# An antibody Fv against the helix and strand of a UPF0102 protein

The binder covers a helix near the N terminus of UPF0102 protein LBMAG16_07290, from Actinomycetota, together with the strands and connecting turn near its C terminus. This surface mixes aromatic and aliphatic side chains with charged groups and exposed backbone.

Target sequence: MARARWAEDLVAKFYEQSGYEIVARNWHCREGELDIVATFSSDAALTIVVIEVKARATTNFGSPFEAVTLAKQKKLRIATRKFLVVNPEVHGEIRFDVVAVLGTQLEVLENAF

Starting binder: VH: QVQLVQSGAEVKKPGSSVKVSCKASGGSLSISVFSWVRQAPGQGLEWMGWIVLGFGRTNYAQKFQGRVIITADESSNTAYMELNSLKSEDTAVYYCAKNILIREKEPNRIIRIYLGIWGQGTMVTVSS VL: DIVLTQTPLSLPVSLGDQASISCRSSQSLLQSNGNTNLHWYLQKPGQSPKLLIYKVSNRFSGVPDRFSGSGSGTDFTLKISRVEAEDLGVYFCSQIDESDFITFGAGTKLELK

A model of the two together, with the target as the first chain:
Amino acid sequence: MARARWAEDLVAKFYEQSGYEIVARNWHCREGELDIVATFSSDAALTIVVIEVKARATTNFGSPFEAVTLAKQKKLRIATRKFLVVNPEVHGEIRFDVVAVLGTQLEVLENAF
Amino acid sequence: QVQLVQSGAEVKKPGSSVKVSCKASGGSLSISVFSWVRQAPGQGLEWMGWIVLGFGRTNYAQKFQGRVIITADESSNTAYMELNSLKSEDTAVYYCAKNILIREKEPNRIIRIYLGIWGQGTMVTVSS
Amino acid sequence: DIVLTQTPLSLPVSLGDQASISCRSSQSLLQSNGNTNLHWYLQKPGQSPKLLIYKVSNRFSGVPDRFSGSGSGTDFTLKISRVEAEDLGVYFCSQIDESDFITFGAGTKLELK
Repeated sequence: MARARWAEDLVAKFYEQSGYEIVARNWHCREGELDIVATFSSDAALTIVVIEVKARATTNFGSPFEAVTLAKQKKLRIATRKFLVVNPEVHGEIRFDVVAVLGTQLEVLENAF
Repeated sequence: QVQLVQSGAEVKKPGSSVKVSCKASGGSLSISVFSWVRQAPGQGLEWMGWIVLGFGRTNYAQKFQGRVIITADESSNTAYMELNSLKSEDTAVYYCAKNILIREKEPNRIIRIYLGIWGQGTMVTVSS
Repeated sequence: DIVLTQTPLSLPVSLGDQASISCRSSQSLLQSNGNTNLHWYLQKPGQSPKLLIYKVSNRFSGVPDRFSGSGSGTDFTLKISRVEAEDLGVYFCSQIDESDFITFGAGTKLELK
């Protein structure tokens, strides 16, 4: 619990310092949960970034990232659509990022799926 | 791009303490991890510990547990290393180093390298 | 603690020679996330160390292509295809483990015959 919370806090701060605005954390609906939702405004266009945080290495050595399963990707896309319905002021192109955290080691995979 | 500037050289007596500062300038939009590494004359590099700026989380090498205190001030992008109960064998150049972020193209990935940029070093001499 | 053993400790060369420096670790550096955080630094006389190679084989920005790194597991090598005067100094390998503890090799002094 404390390790997962610290990893999510680290990632949220990383995106804020990178110029993103955090608009939601741990948002959930019946179909799934969104770890972090952020926005970035450029040239009057808004990008919505849904960020999946992986708080520890997988048990499968040799993989830089544990792949987000197709089933999980579907749940994230459904939850994202529902998030946008209830937050109509948030609209734009959608990007899914995956961030792996091991201690203080951080790796960001932008536009992962 | 980012530069690290450390405080000046110090001469200390055994049993005293020293506090060295390391200021990052040039702007960083990412979380900074500051490490302290020392080098005794004619010797190799010895990692002392790091701090995560903004969170206050630290990690210390076993050798320095109980004698070193690493702190930071996020508002000024400055890290500090304080070494207590100084002995003659603590005579060394003390370096700070800061992480860098590297963007890889394929896949589009950002990774952190801990000791990416180094300060100029601070000579600490401990003698009676 | 992971021990890094560098050989040789002193490497006399003539300008234009090929140089090869070994770094051997006391245990595998392959981490649970698939990364190998083995890095190479050069410390020129009177200067701070500077990053040359990160994650075994990747040249840092501005590092000439005459430098190359290779290896896996416990055995790693830094090669310089044609030594130039600005390459003289002490080379260190380093690693960061899964607990974010950092260790260095003892260094290899590259010097003129």

Binder residues are marked HC for the heavy chain or LC for the light chain, and unmarked residues belong to the target. Numbering runs sequentially along each chain. Every structure here, and every rise or fall in binding, comes from computation and has not been checked by experiment.

In the starting model, HC CDR1 and CDR2 meet the helix from Trp6 to Gln17, while HC CDR3 pairs with the backbone from Leu106 to Glu110. The light chain adds mostly polar contacts around Gln105 and Glu107. Each round is compared with the parent sequence, meaning the best design so far.

## The helix around Phe14

Is the binder predicted to bind the target better with HC p.Leu29Met and HC p.Ile31Arg?

No, far worse, so the parent sequence stays. In the parent, HC Ile31 rests against Leu10, Lys13 and Phe14 and makes a backbone hydrogen bond to Gln17, which HC Leu29 only grazes. The variant cannot be placed reliably on the target, so its contacts are unknown. A long, positive arginine plausibly suits neither the nonpolar patch nor Lys13, but this round cannot separate the two changes.

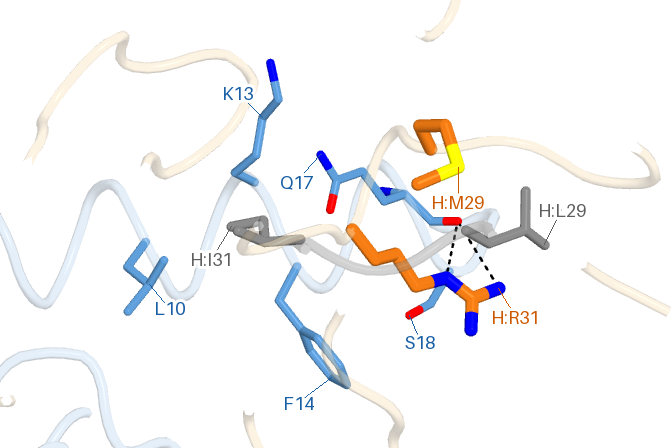
HC p.Ile31Arg and HC p.Leu29Met beside Leu10, Lys13, Phe14, Gln17 and Ser18, with old side chains gray, new ones orange and target residues blue. These views use one predicted model apiece and draw its polar contacts as dashes; only those that persist from model to model count as bonds in the text.

Hypothetically, would HC p.Leu101Phe make this binder worse at binding the target or better?

Far better, by prediction, and the change enters the parent sequence. HC Leu101 contacts Phe14 alone, whereas phenylalanine also reaches Leu106. The larger, flat ring probably fills the nonpolar space between helix and strand more completely.

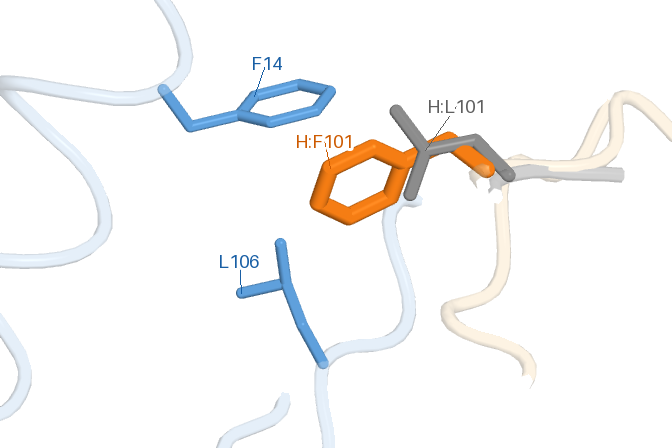
HC p.Leu101Phe with target Phe14 and Leu106.

## The turn at Thr104 and the helix around Trp6

Does the HC p.Tyr114Phe variant hold on to the target more tightly?

Seemingly not; its modelled grip stays similar, and tyrosine remains. HC Tyr114 lies against Thr104 and Gln105, hydrogen bonding to both backbones and to the threonine side chain. Phenylalanine lacks the hydroxyl and keeps only the packing against Thr104, while LC Asp100 gains a hydrogen bond to Gln105. The tyrosine's bonds appear to bring little net benefit.

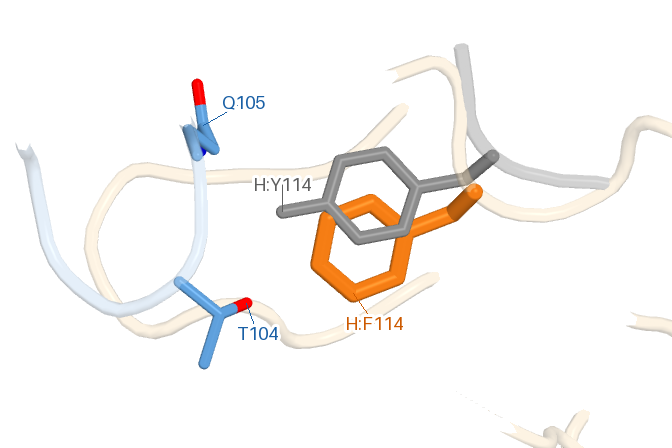
HC p.Tyr114Phe with target Thr104 and Gln105.

Is there reason to worry about what HC p.Phe55Val does to binding?

Yes, binding is predicted to worsen, and the change is dropped. HC Phe55 spreads across Trp6, Asp9, Leu10 and Lys13. Valine reaches only Trp6 and Lys13, and nearby HC Val52 loses its contact with Trp6. A short, branched side chain seems unable to cover this face of the helix.

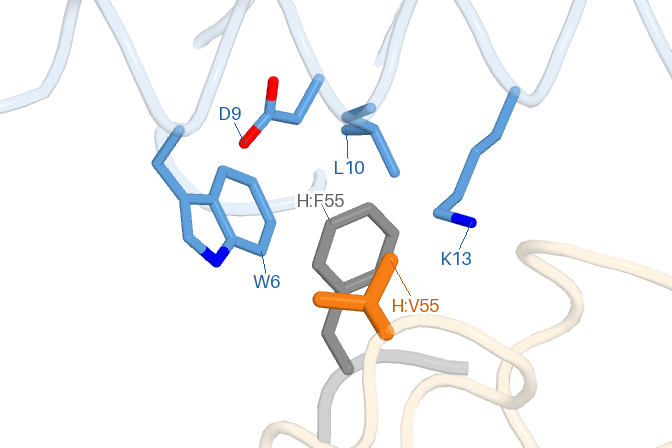
HC p.Phe55Val with target Trp6, Asp9, Leu10 and Lys13.

Judge the variant with HC p.Phe55His and HC p.Arg112Lys: does binding to the target drop?

Yes, predicted binding drops steeply, and neither change is kept. In the parent, HC Phe55 covers the helix and HC Arg112 hydrogen bonds to the backbones of Thr104 and Leu106. No dependable model of the new complex emerges. Histidine is more polar than phenylalanine, and lysine offers fewer hydrogen bond donors than arginine, so either or both could be responsible.

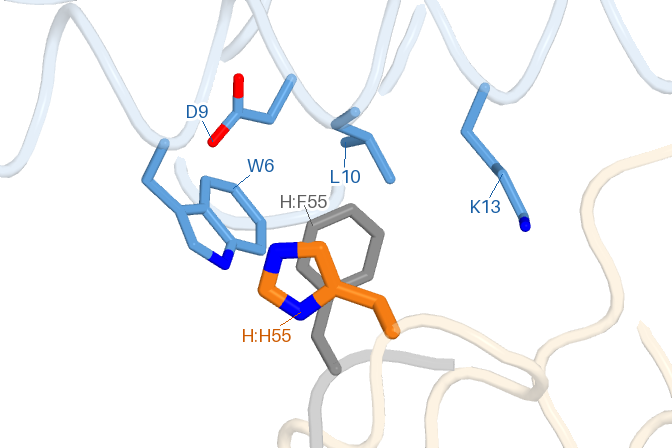
HC p.Phe55His with target Trp6, Asp9, Leu10 and Lys13.

## Along the helix and the paired strand

Do HC p.Ile31Val and HC p.Pro107Gly compromise binding relative to the parent sequence?

No, they are a predicted improvement, and both carry forward. HC Val31 keeps the isoleucine's contacts with Leu10, Lys13 and Phe14 and makes a backbone hydrogen bond to Gln17. HC Gly107 gives up the proline's packing against Leu109 and just brushes Glu110. Elsewhere, HC Asn108 gains a hydrogen bond to the Glu110 backbone, and HC Phe101 loses contact with Leu106. A smaller residue on the helix or a more flexible loop might ease the fit, but neither change can be credited alone.

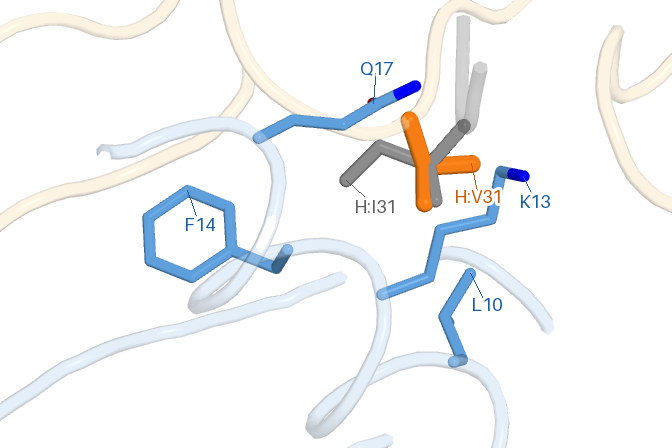
HC p.Ile31Val with target Leu10, Lys13, Phe14 and Gln17.

Does the binder bind the target better with HC p.Arg109Lys?

No, computed binding is about the same, so arginine stays. Its salt bridge with Glu107 becomes a simple packing contact, and LC Asn37 loses its hydrogen bond to Gln105. New contacts may compensate: HC Ser30 and HC Val31 with Gln17, and LC Asn33 with Phe65.

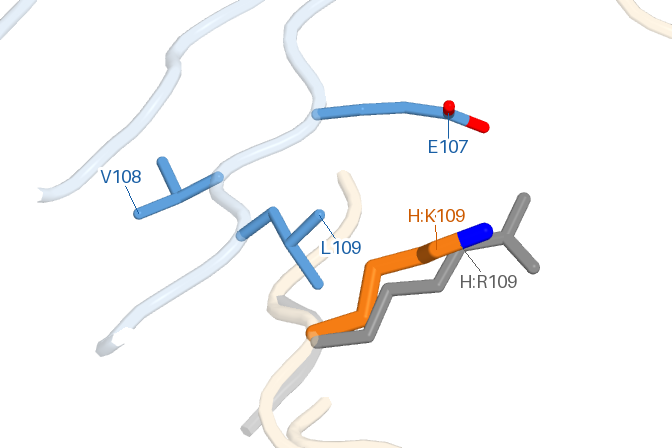
HC p.Arg109Lys with target Glu107, Val108 and Leu109.

Would HC p.Phe55Ile make this binder worse at binding the target or better?

Far worse, according to the prediction, so phenylalanine is retained. Like valine, isoleucine touches Trp6 and Lys13 but misses Asp9 and Leu10, and HC Val52 again parts from Trp6. Being hydrophobic is apparently not enough here, and the breadth of the ring probably matters.

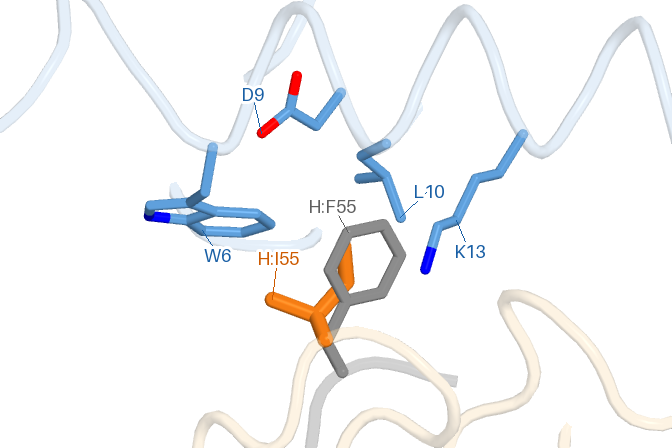
HC p.Phe55Ile with target Trp6, Asp9, Leu10 and Lys13.

Does the variant with HC p.Ser30Asp and HC p.Gly107Tyr hold on to the target more tightly?

Seemingly not; its predicted grip loosens, and the parent sequence stands. HC Ser30 sits against Phe14, whereas aspartate lies against Lys13 and Gln17. HC Tyr107 skims Leu109 instead of Glu110, and HC Asn108 loses the hydrogen bond it had gained to the Glu110 backbone. The cost could come from the added charge, the bulkier and less flexible loop residue, or both.

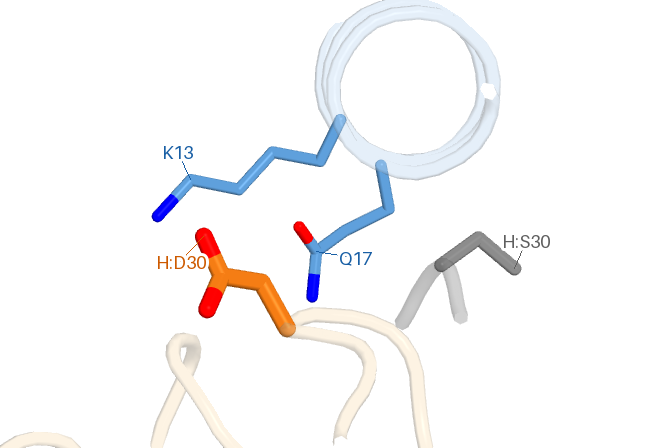
HC p.Ser30Asp with target Lys13 and Gln17, the old binder being overlaid on the new pose.

## The turn and the rim of the interface

Is there reason to worry about what HC p.Tyr114Glu does to binding?

No, it is expected to enhance binding, and it joins the parent sequence. Glutamate gives up all of the tyrosine's contacts with Thr104 and Gln105 and makes no lasting ones of its own. However, HC Val33 and HC Arg112 now settle against Thr104. Removing the ring may let these neighbours close in, which would fit the lack of gain with phenylalanine, though the contacts do not establish the cause.

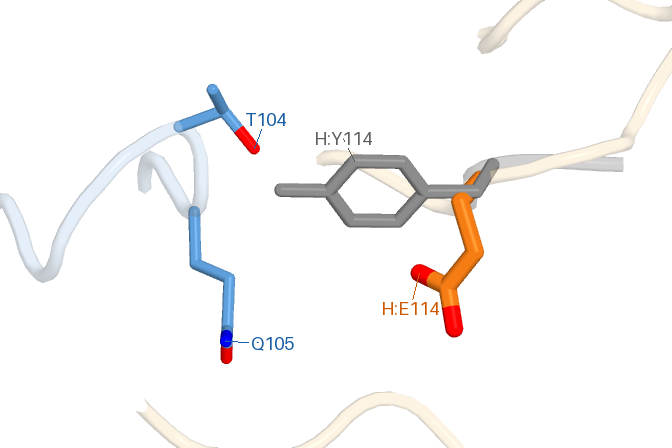
HC p.Tyr114Glu with target Thr104 and Gln105.

Judge HC p.Leu29Met on its own: does binding to the target drop?

No, it holds steady in the model, and leucine stays. Either side chain merely grazes Gln17. This points to HC p.Ile31Arg as the likelier cause of the first round's loss, although the parent sequence has since changed.

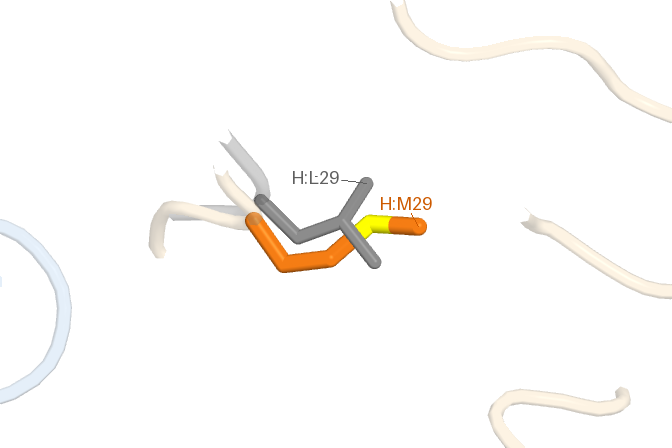
HC p.Leu29Met, with no target residue near enough to be drawn.

Does LC p.Gln31Ile compromise binding relative to the parent sequence?

No, it roughly matches the parent's predicted binding and is not adopted. Both glutamine and isoleucine make only glancing contact with Leu102 and Gln105, so the added nonpolar surface probably finds little to bury itself against.

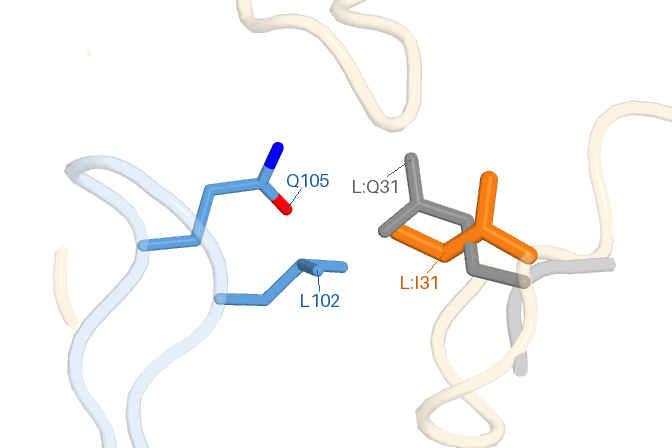
LC p.Gln31Ile with target Leu102 and Gln105.

## Phe14 and the outer loops

Does the binder bind the target better with HC p.Ser28Gly and HC p.Phe101Leu?

No, predicted binding is worse, and both changes are discarded. Glycine loses the faint contact of HC Ser28 with Gln17. HC Phe101 touches both Phe14 and Leu106 in this parent, but leucine reaches only Phe14. HC Ile110 also parts from Phe14, and HC Arg112 stops packing against Thor104. In the light chain, LC Asp97 loses its bond to Gln105 while LC Gln31 and LC Asn33 gain bonds to it. Losing the ring is the likely cause, since introducing it alone helped so much.

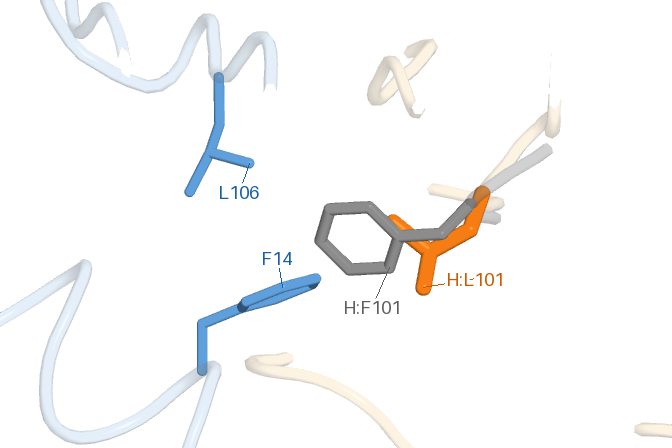
HC p.Phe101Leu with target Phe14 and Leu106.

Hypothetically, would HC p.Leu29Lys make this binder worse at binding the target or better?

Neither, by prediction, so leucine remains. Leucine brushes Gln17, and lysine brushes both Gln17 and Ser18. The new charge can presumably stay in water at this edge of the interface.

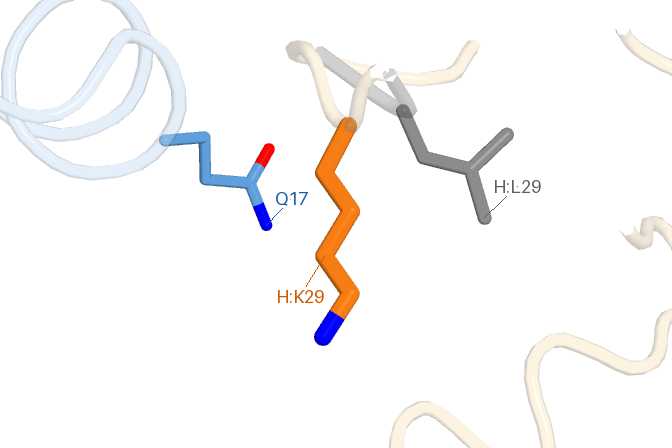
HC p.Leu29Lys with target Gln17.

Does the LC p.Gln31Asn variant hold on to the target more tightly?

Seemingly not; its computed grip stays similar, and the parent sequence is kept. The shorter amide loses a marginal contact with Leu102 and keeps one with Gln105, against which LC Ile96 now packs. As with isoleucine, the position seems too peripheral to matter much.

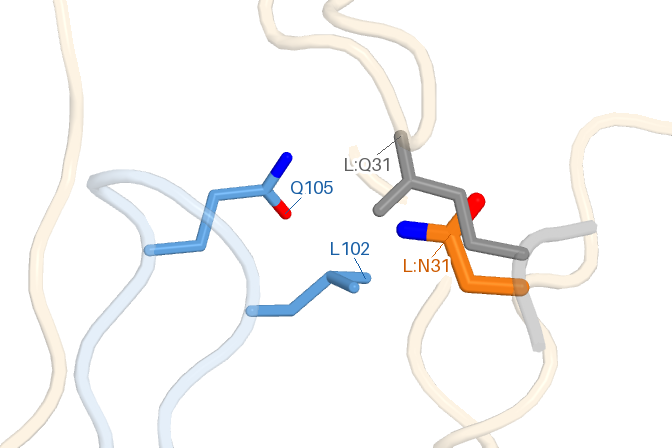
LC p.Gln31Asn with target Leu102 and Gln105.

## The whole interface

The best design carries HC p.Ile31Val, HC p.Leu101Phe, HC p.Pro107Gly and HC p.Tyr114Glu, with the light chain unchanged. It is predicted to bind far better than the starting binder, and its interface is modelled with confidence.

Final binder: VH: QVQLVQSGAEVKKPGSSVKVSCKASGGSLSVSVFSWVRQAPGQGLEWMGWIVLGFGRTNYAQKFQGRVIITADESSNTAYMELNSLKSEDTAVYYCAKNIFIREKEGNRIIRIELGIWGQGTMVTVSS VL: DIVLTQTPLSLPVSLGDQASISCRSSQSLLQSNGNTNLHWYLQKPGQSPKLLIYKVSNRFSGVPDRFSGSGSGTDFTLKISRVEAEDLGVYFCSQIDESDFITFGAGTKLELK

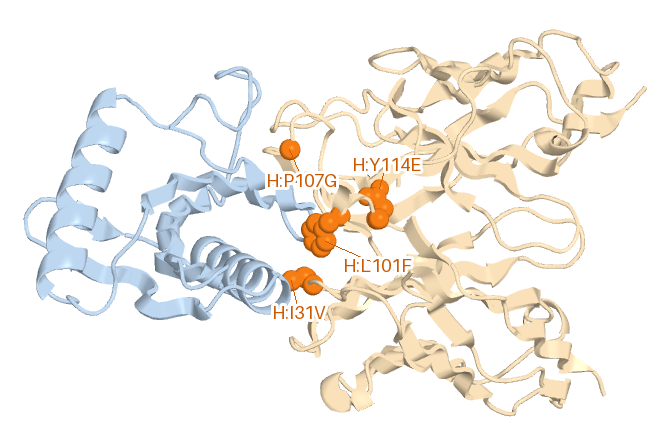
The final complex, with the target pale blue, the binder pale orange and the side chains that differ from the start as orange spheres.

The predictions most clearly favor two broad, nonpolar rings: HC Phe55 across the helix from Trp6 to Lys13, and HC Phe101 between Phe14 and Leu106. They also favor a compact nonpolar residue at HC 31 together with glycine at HC 107, a benefit seen only as a pair. At HC 114, glutamate does better than tyrosine despite leaving the contact with Thor104 to its neighbours.

Around these positions, the best model pairs the backbones of HC Asn108, HC Ile110 and HC Arg112 with the target's backbone. Salt bridges join HC Glu74 to Lys13, HC Arg103 to Glu110 and HC Arg109 to Glu107, although lysine serves about as well at HC 109. The rim positions HC 29 and LC 31 tolerate each single change tried but offer no predicted gain.

The predictions argue against aliphatic replacements for either ring, and probably against arginine at HC 31. They also disfavor histidine at HC 55 combined with lysine at HC 112, and aspartate at HC 30 combined with tyrosine at HC 107.